Substitutions in a nanobody against a bacterial HxlR-type protein

The target is a bacterial HTH hxlR-type domain-containing protein.

Target sequence: MKQSILCPKFEKAVSLLSQRWTALVIYQMLESPQRFGEIQAAIGISGKVLSDRLKDMEQEELIKRDVYPETPVVIEYSLTEKGRSLETVLRDIENWSQDWIEIDRQSETGS

Starting nanobody (both chains are numbered sequentially): QVQLVESGGGLVQPGRSLRLSCAASGYTVSDFYHAWYRQAPGKQRELVASIDDNGNTDYADSVKGRFTISRDNGKNTVYLQMNSLKPEDTAVYYCNVVELDYWGQGTQVTVSS

Predicted structure:
């Protein structure tokens, strides 16, 4: 596909998905809402970086944050309709990576 | 290492004021939600006040209008200003950073004549 410098929507989408951790955070939320610690443990991201990333993603309306004033307070992150619509894109990246990406000393190389 | 240290508790007469401090280390206070809880003798721990990462606050009905949660990002500290104290406010007060799930050791507040 020919990419035009006059296609700002596509450039914005690529920029968004190219931010470190964004795709992995979305991927972690595909099955269910998540708490901060669950995301942090799953992808191995520092608390500061995860905090900044979640704020950026919320501003982009990819995720929402729900606060339940319980004892203790519970904060959950979940995908918006916009964020969930990226599932097929991420699945295609995953499928492509299993066919074409090689990792030293581990993991399947596709098939 | 994340650490929360509460201070400012004490014995005061009804109607007086106290300010509790929750000094945080190992993280930046403005990145996360903080909450103050209290536990009176023989009662369950209850949420008193909260402040989110944007500075929005919320309060339990029993303290609304009397207590104010705030923070000083330069000192990396969260505060609870407690005015018009009543004997019913007697409790151990705990500070919590919600997302990171760390708690202070608590500070005793006793309101008695």
């Amino acid at each position: 596909m020919k990419q035009s410098i006059l296609c700002p929507k596509f450039e914005k989408a690529v920029s968004l998905l190219s931010q470190r951790w964004t795709a992995l955070v979305i991927y972690q939320m595909l099955e269910s809402p998540q708490r901060f610690g669950e995301i942090q443990a799953a992808i191995g991201i520092s608390g500061k970086v995860l905090s900044d990333r979640l704020k950026d993603m919320e501003q982009e309306e990819l995720i929402k944050r729900d606060v339940y004033p319980e004892t203790p307070v519970v904060i959950e992150y979940s995908l918006t309709e916009k964020g969930r619509s990226l599932e097929t894109v991420l699945r295609d990246i995953e499928n492509w990576s299993q066919d074409w990406i090689e990792i030293d000393r581990q993991s399947e190389t596709g098939s | 290492q994340v650490q929360l240290v509460e201070s400012g508790g004490g014995l005061v007469q009804p109607g007086r004021s106290l300010r509790l401090s929750c000094a945080a280390s190992g993280y930046t206070v403005s990145d996360f939600y903080h909450a103050w809880y209290r536990q009176a003798p023989g009662k369950q721990r209850e949420l008193v006040a909260s402040i989110d990462d944007n500075g929005n606050t919320d309060y339990a009905d029993s303290v609304k209008g009397r207590f104010t949660i705030s923070r000083d990002n330069g000192k990396n500290t969260v505060y609870l200003q407690m005015n018009s104290l009543k004997p019913e406010d007697t409790a151990v007060y705990y500070c919590n950073v919600v997302e990171l799930d760390y708690w202070g050791q608590g500070t005793q507040v006793t309101v008695s004549s």

Nothing here is measured in a laboratory: every structure and every outcome is a computed prediction.

For this binder, Phe32Ile/Asp53Ile is predicted to hinder binding severely. In the starting design, our first incumbent, Phe32 of CDR1 rests against the target's Phe36 and Ser51, while Asp53 of CDR2 forms salt bridges with the target's Lys55 and Arg65. The isoleucines remove both a ring and a charge, and no reliable complex emerges. Either loss could be responsible.

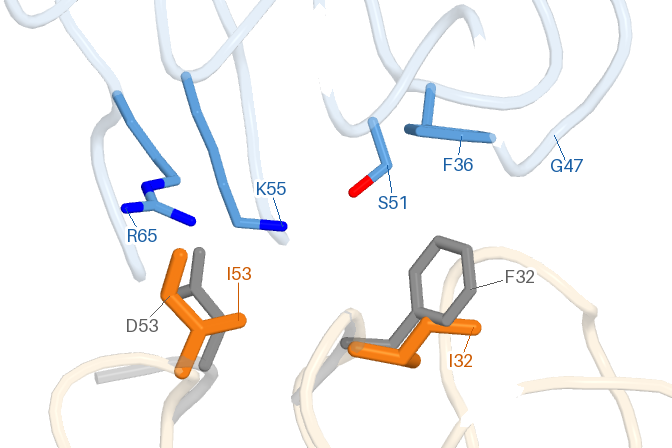
Phe32Ile/Asp53Ile laid onto the incumbent's pose near target Phe36, Ser51, Lys55 and Arg65, with old side chains gray, new ones orange and target residues blue. Dashes in these pictures mark polar contacts in a single prediction; only those that persist from model to model count as bonds in the text.

Owing to Phe32Ile/Leu100Arg, the modelled complex weakens sharply. Phe32 and CDR3's Leu100 both lean on the target's Phe36. A smaller side chain on one side and a charged one on the other plausibly spoil this hydrophobic cluster, although the variant's placement is too uncertain to show it.

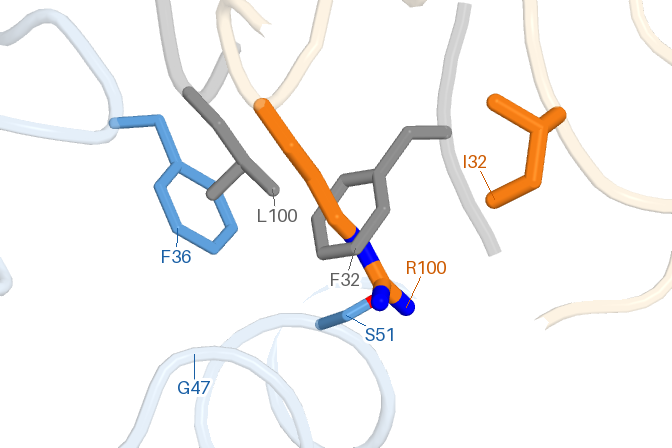
Phe32Ile/Leu100Arg with target Phe36, Gly47 and Ser51.

The Leu100Trp variant is predicted to bind less avidly than the incumbent. Tryptophan keeps the contact with target Phe36 and reaches Gln40 and Gly47, and the binder's Asp101 gains a salt bridge to target Arg35. However, the binder's Asp31 loses its backbone hydrogen bonds with target Ser51 and Lys55. The bulky ring may shift the binder, so that gains in one loop are paid for in another.

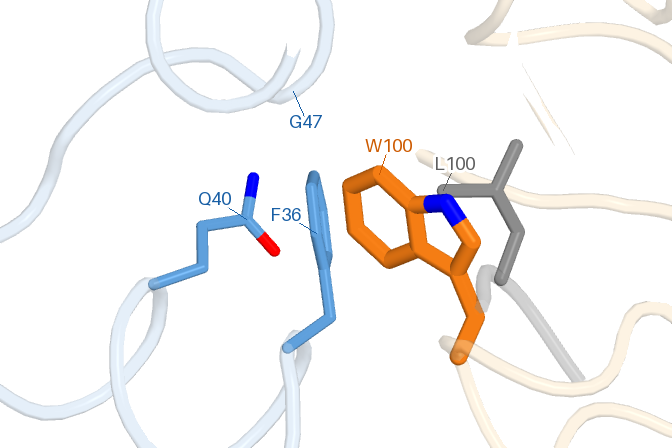
Leu100Trp with target Phe36, Gln40 and Gly47.

Introduce Tyr33Gly and what you get is a steep decline in predicted binding. Tyr33, in CDR1, covers Val67 and Ile75 on the target's strands. Glycine has no side chain to cover them and also makes the backbone more flexible, either of which could explain why no dependable pose is found.

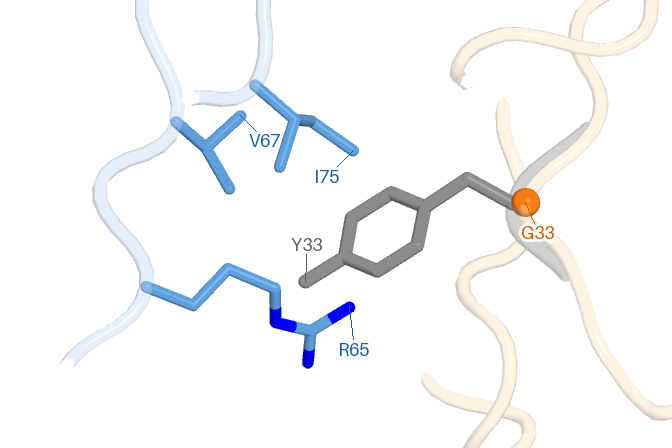
Tyr33Gly with target Arg65, Val67 and Ile75.

Phe32Asp is expected to hinder binding greatly. The ring that lay against target Phe36 and Ser51 becomes a short carboxylate, and the binder no longer docks convincingly. Burying a charge beside an aromatic ring is costly, and this lone substitution suggests that Phe32 is an anchor.

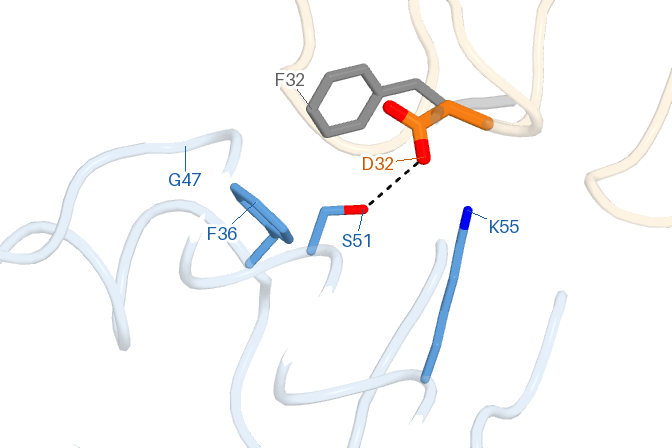
Phe32Asp with target Phe36, Gly47, Ser51 and Lys55.

With Asp31Asn/Leu100Met, the computed complex becomes much weaker. Asp31, in CDR1, has a salt bridge to target Lys48, which neutral asparagine cannot form, and methionine puts a more flexible chain against target Phe36. Both substitutions look conservative, yet together they leave no trustworthy pose, and their effects cannot be separated.

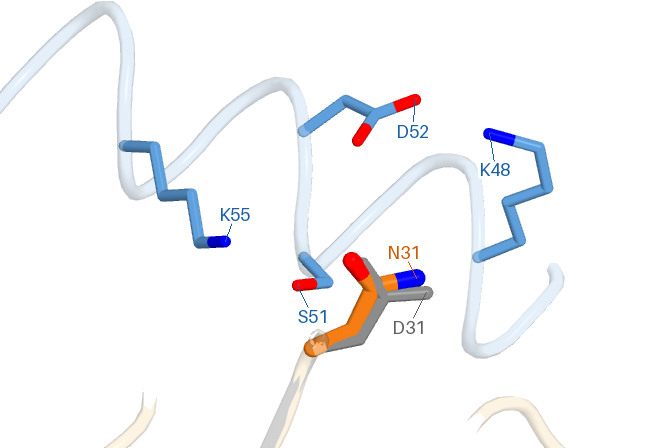
Asp31Asn with target Lys48, Ser51, Asp52 and Lys55.

The Phe32Met/Tyr33Arg variant is predicted to bind far less avidly than the incumbent. It takes away the ring beside target Phe36 and brings a positive charge to hydrophobic Val67 and Ile75, near the target's own Arg65. Either could be unfavorable, and the new contacts cannot be modelled with confidence.

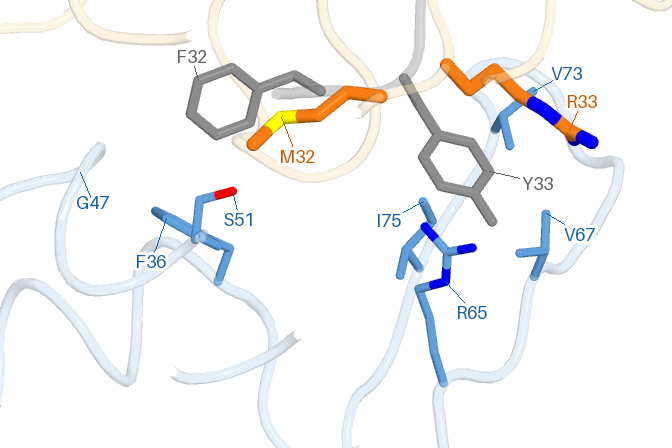
Phe32Met/Tyr33Arg with target Phe36, Ser51, Arg65, Val67 and Ile75.

Introduce Glu99Leu and predicted binding falls a long way. Glu99, in CDR3, lies against target Phe36 and Ile75, so leucine might seem a natural fit, but the variant finds no secure position. The packing alone does not explain this; glutamate's charge or its unbranched stem may matter.

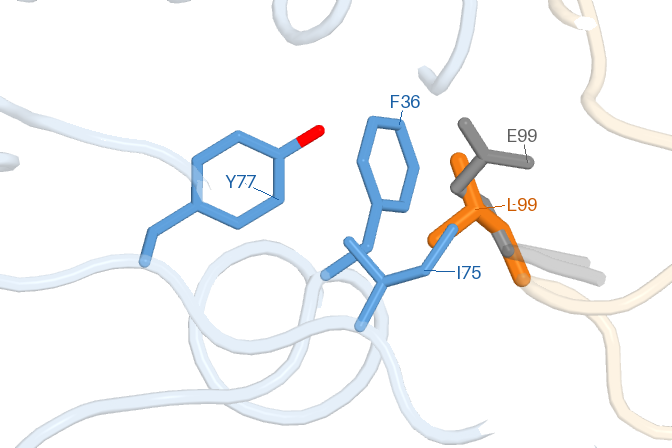
Glu99Leu with target Phe36, Ile75 and Tyr77.

For this binder, Asp53Asn/Leu100Ile is predicted to be a major hindrance. Asparagine gives up the charge that paired with target Lys55 and Arg65, while isoleucine moves the branch point of the side chain touching target Phe36. The pose becomes unreliable, and we cannot tell which substitution is to blame.

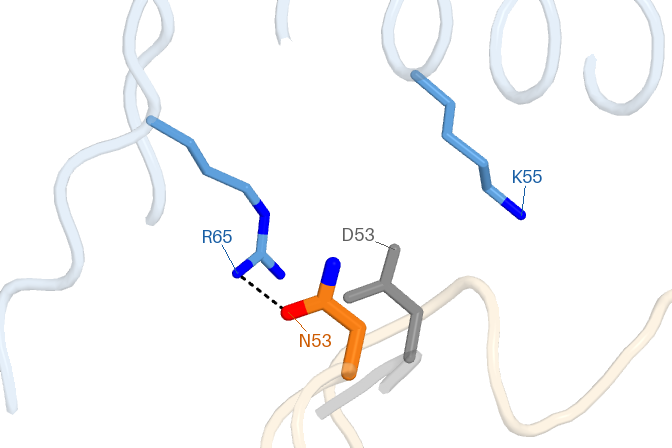
Asp53Asn with target Lys55 and Arg65.

Owing to Phe32Leu, the modelled complex weakens drastically. Leucine is hydrophobic, yet it does not sustain a credible pose in place of phenylalanine. The site at target Phe36 and Ser51 therefore seems to need the size or flat face of an aromatic ring.

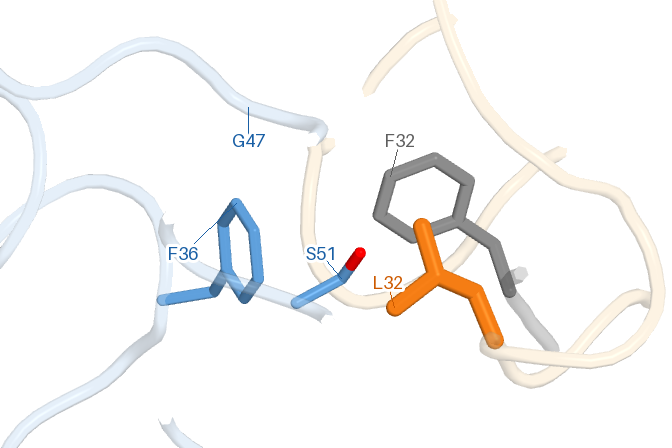
Phe32Leu with target Phe36, Gly47 and Ser51.

The Glu99Trp variant is expected to bind much less avidly than the incumbent. A large ring replaces the glutamate against target Phe36 and Ile75, and the docking is again uncertain. Since leucine also fares badly here, losing something glutamate supplies is a simpler explanation than bulk alone.

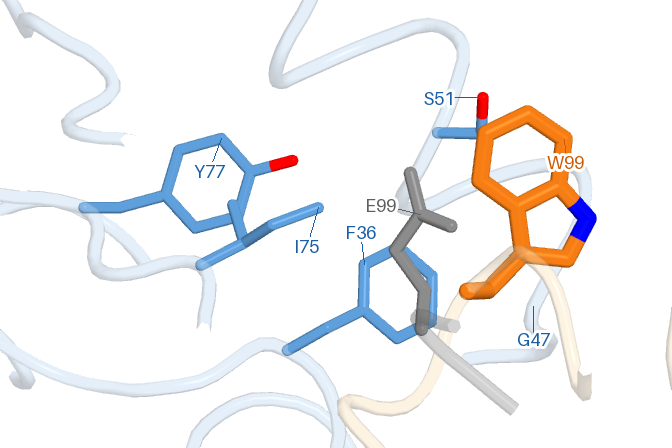
Glu99Trp with target Phe36, Ile75 and Tyr77.

Introduce Asp53Gln/Asn54Leu and the result is a large decline in expected binding. In CDR2, Asp53 pairs with target Lys55 and Arg65, whereas Asn54 only grazes Arg65. Neither replacement can form a salt bridge, which may be why no convincing complex appears, but the leucine could also contribute.

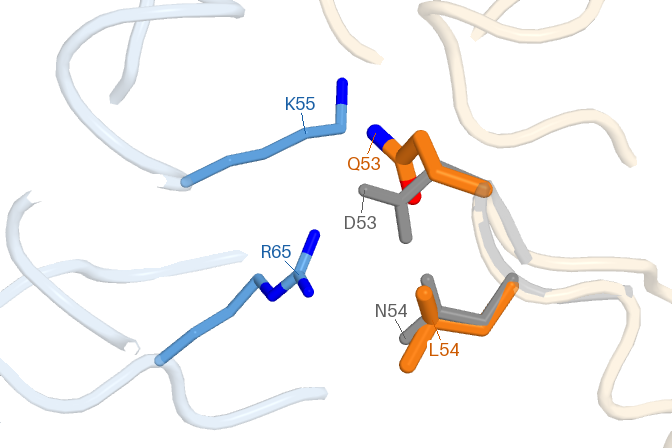
Asp53Gln/Asn54Leu laid onto the incumbent's pose, with target Lys55 and Arg65.

Thr28Asp/Tyr33Met is predicted to help binding. Thr28, in CDR1, has no lasting contact with the target, while aspartate just reaches Lys48, an opposite charge. Methionine keeps tyrosine's contacts with target Val67 and Ile75 and adds Val73, perhaps because a flexible chain follows this hydrophobic surface more closely. Neither can claim sole credit, and both pass into the new incumbent.

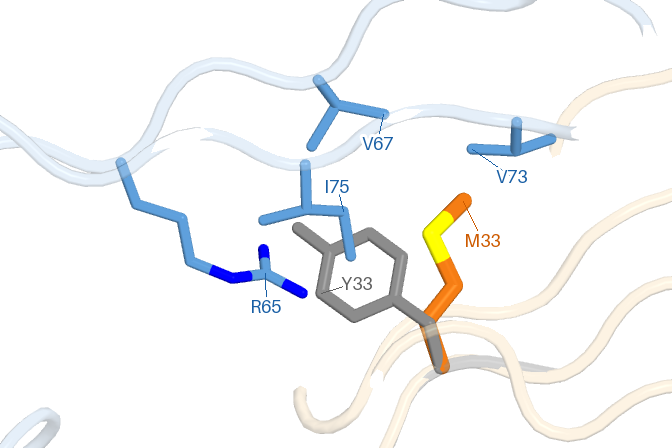
Tyr33Met with target Arg65, Val67, Val73 and Ile75.

Owing to Phe32Met/Glu99Thr, the computed complex weakens greatly. In the current incumbent, Glu99 makes a salt bridge to target Arg65 as well as touching Phe36 and Ile75. Threonine cannot supply that bridge, and methionine lacks the ring of Phe32. The absence of a reliable pose fits the earlier results at both positions.

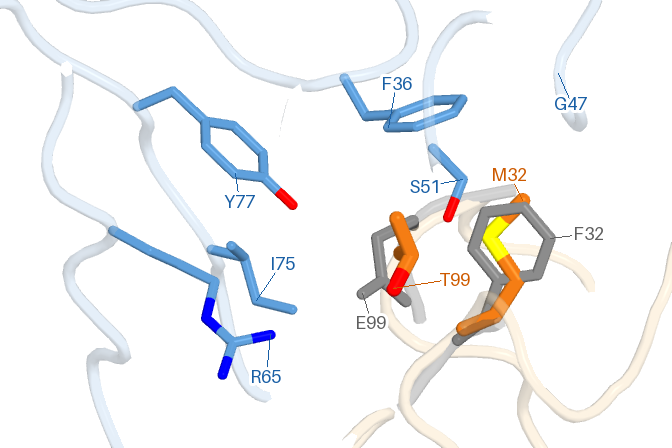
Phe32Met/Glu99Thr with target Phe36, Ser51, Arg65 and Ile75.

The Asn56Gly variant is predicted to bind more avidly than the incumbent. Neither residue at this CDR2 position makes steady contact with the target, so the effect appears indirect. The binder's Asp52 gains a salt bridge to target Arg65, and its framework Leu47 gains a backbone hydrogen bond with target Thr71. Glycine may let the loop turn more comfortably. This variant becomes the incumbent.

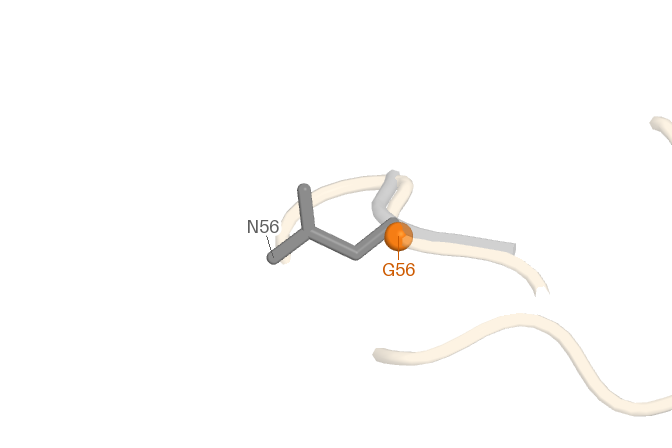
Asn56Gly, with no target residue close enough to be drawn.

Introduce Phe32Tyr/Met33Leu and what you get is a decline in predicted binding. Tyrosine preserves the contacts with target Phe36 and Ser51 and adds a hydrogen bond to the backbone of Gly47. Leucine still touches target Val67 and Ile75 but misses Val73. That lost contact may outweigh the new bond, or the hydroxyl may carry its own cost. Still, the pose survives with an aromatic residue at position 32.

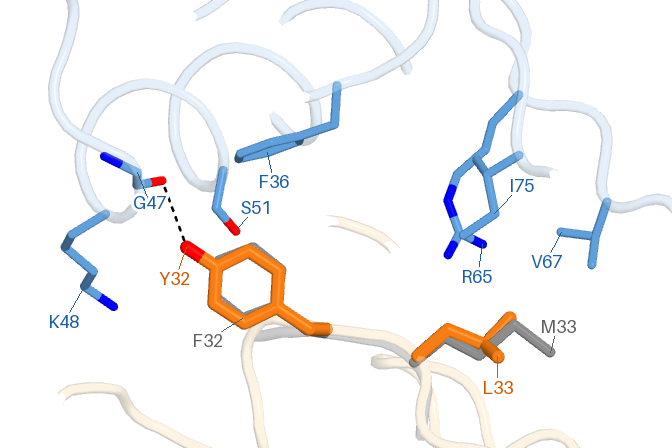
Phe32Tyr/Met33Leu with target Phe36, Gly47, Ser51, Val67 and Ile75.

For this binder, Asp31Lys/Met33Tyr is expected to hinder binding severely. Lysine pairs with the target's Asp52, relieving a clash of like charges, but forfeits Asp31's salt bridge to Lys48 and its backbone hydrogen bonds with Ser51 and Lys55. Tyrosine gives up target Val73. Elsewhere, the binder's Asp53 takes over target Arg65 from the binder's Asp52, and Leu47 loses touch with target Pro69 and Thr71. The target's lysines probably favor an acid at position 31, though the tyrosine may share the blame.

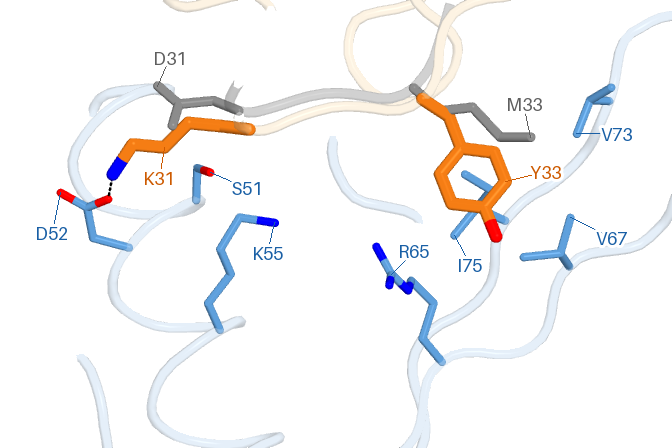
Asp31Lys/Met33Tyr with target Ser51, Asp52, Lys55, Val67, Val73 and Ile75.

Owing to Ala35Val/Asp53Arg, the modelled complex strengthens. Ala35, in CDR1, only brushes target Val73, whereas valine sits firmly against it. Arg53 trades aspartate's salt bridge to target Lys55 for one to Glu58, and lies along Lys55 and Arg65 despite the like charges. The binder's Asp52 and Glu99 both pair with Arg65, which may soften the repulsion. Asp31's backbone hydrogen bonds and Leu47's contact with target Pro69 are lost. Position 53 evidently need not be acidic, although valine may account for the gain. Both substitutions are kept.

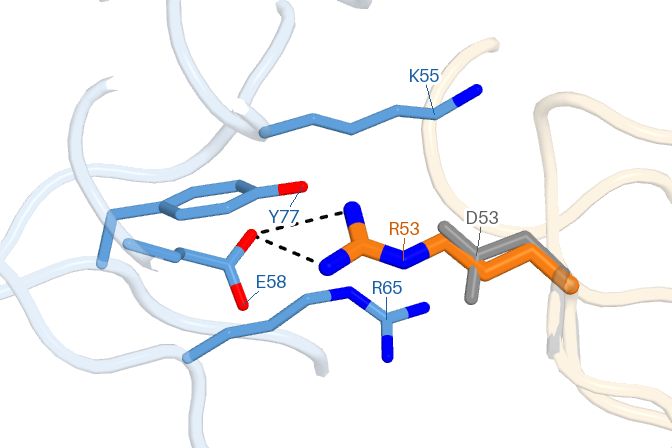
Asp53Arg with target Lys55, Glu58, Arg65 and Tyr77.

The best design overall is thus Thr28Asp/Tyr33Met/Ala35Val/Asp53Arg/Asn56Gly, which has a confidently modelled interface and is predicted to bind far better than the starting nanobody.

Its sequence is: QVQLVESGGGLVQPGRSLRLSCAASGYDVSDFMHVWYRQAPGKQRELVASIDRNGGTDYADSVKGRFTISRDNGKNTVYLQMNSLKPEDTAVYYCNVVELDYWGQGTQVTVSS

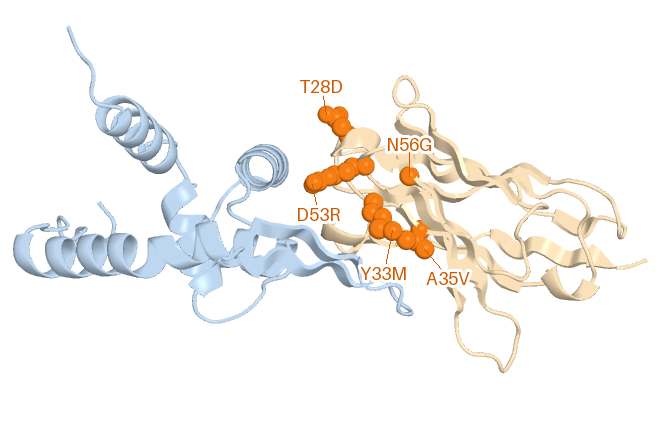
The whole final complex, with the target pale blue, the binder pale orange and side chains that differ from the start as orange spheres.

Against this target, the predictions favor a binder that covers two hydrophobic areas. Around target Phe36, they favor phenylalanine at binder position 32, leucine at 100 and glutamate at 99, which also reaches Ile75 and Arg65. Over target Val67, Val73 and Ile75, they favor methionine at 33 and valine at 35, alongside Val98. Framework Tyr37 and Trp103, never varied, extend the interface onto the target loop around Pro72.

Around these areas, the preferred charges are those that find a partner. In the best design, the binder's Asp28 and Asp31 pair with target Lys48, Asp31 also with Lys55, the binder's Asp52 with Arg65, and Arg53 with Glu58. Glycine at 56 seems to help through loop shape. The preferences at 28, 31, 33, 35 and 53 rest mainly on paired substitutions and are less certain.

The predictions argue most clearly against a non-aromatic residue at 32, glycine at 33, leucine or tryptophan at 99, and tryptophan at 100. More tentatively, they disfavor removing the acid at 31 or placing an uncharged side chain at 53.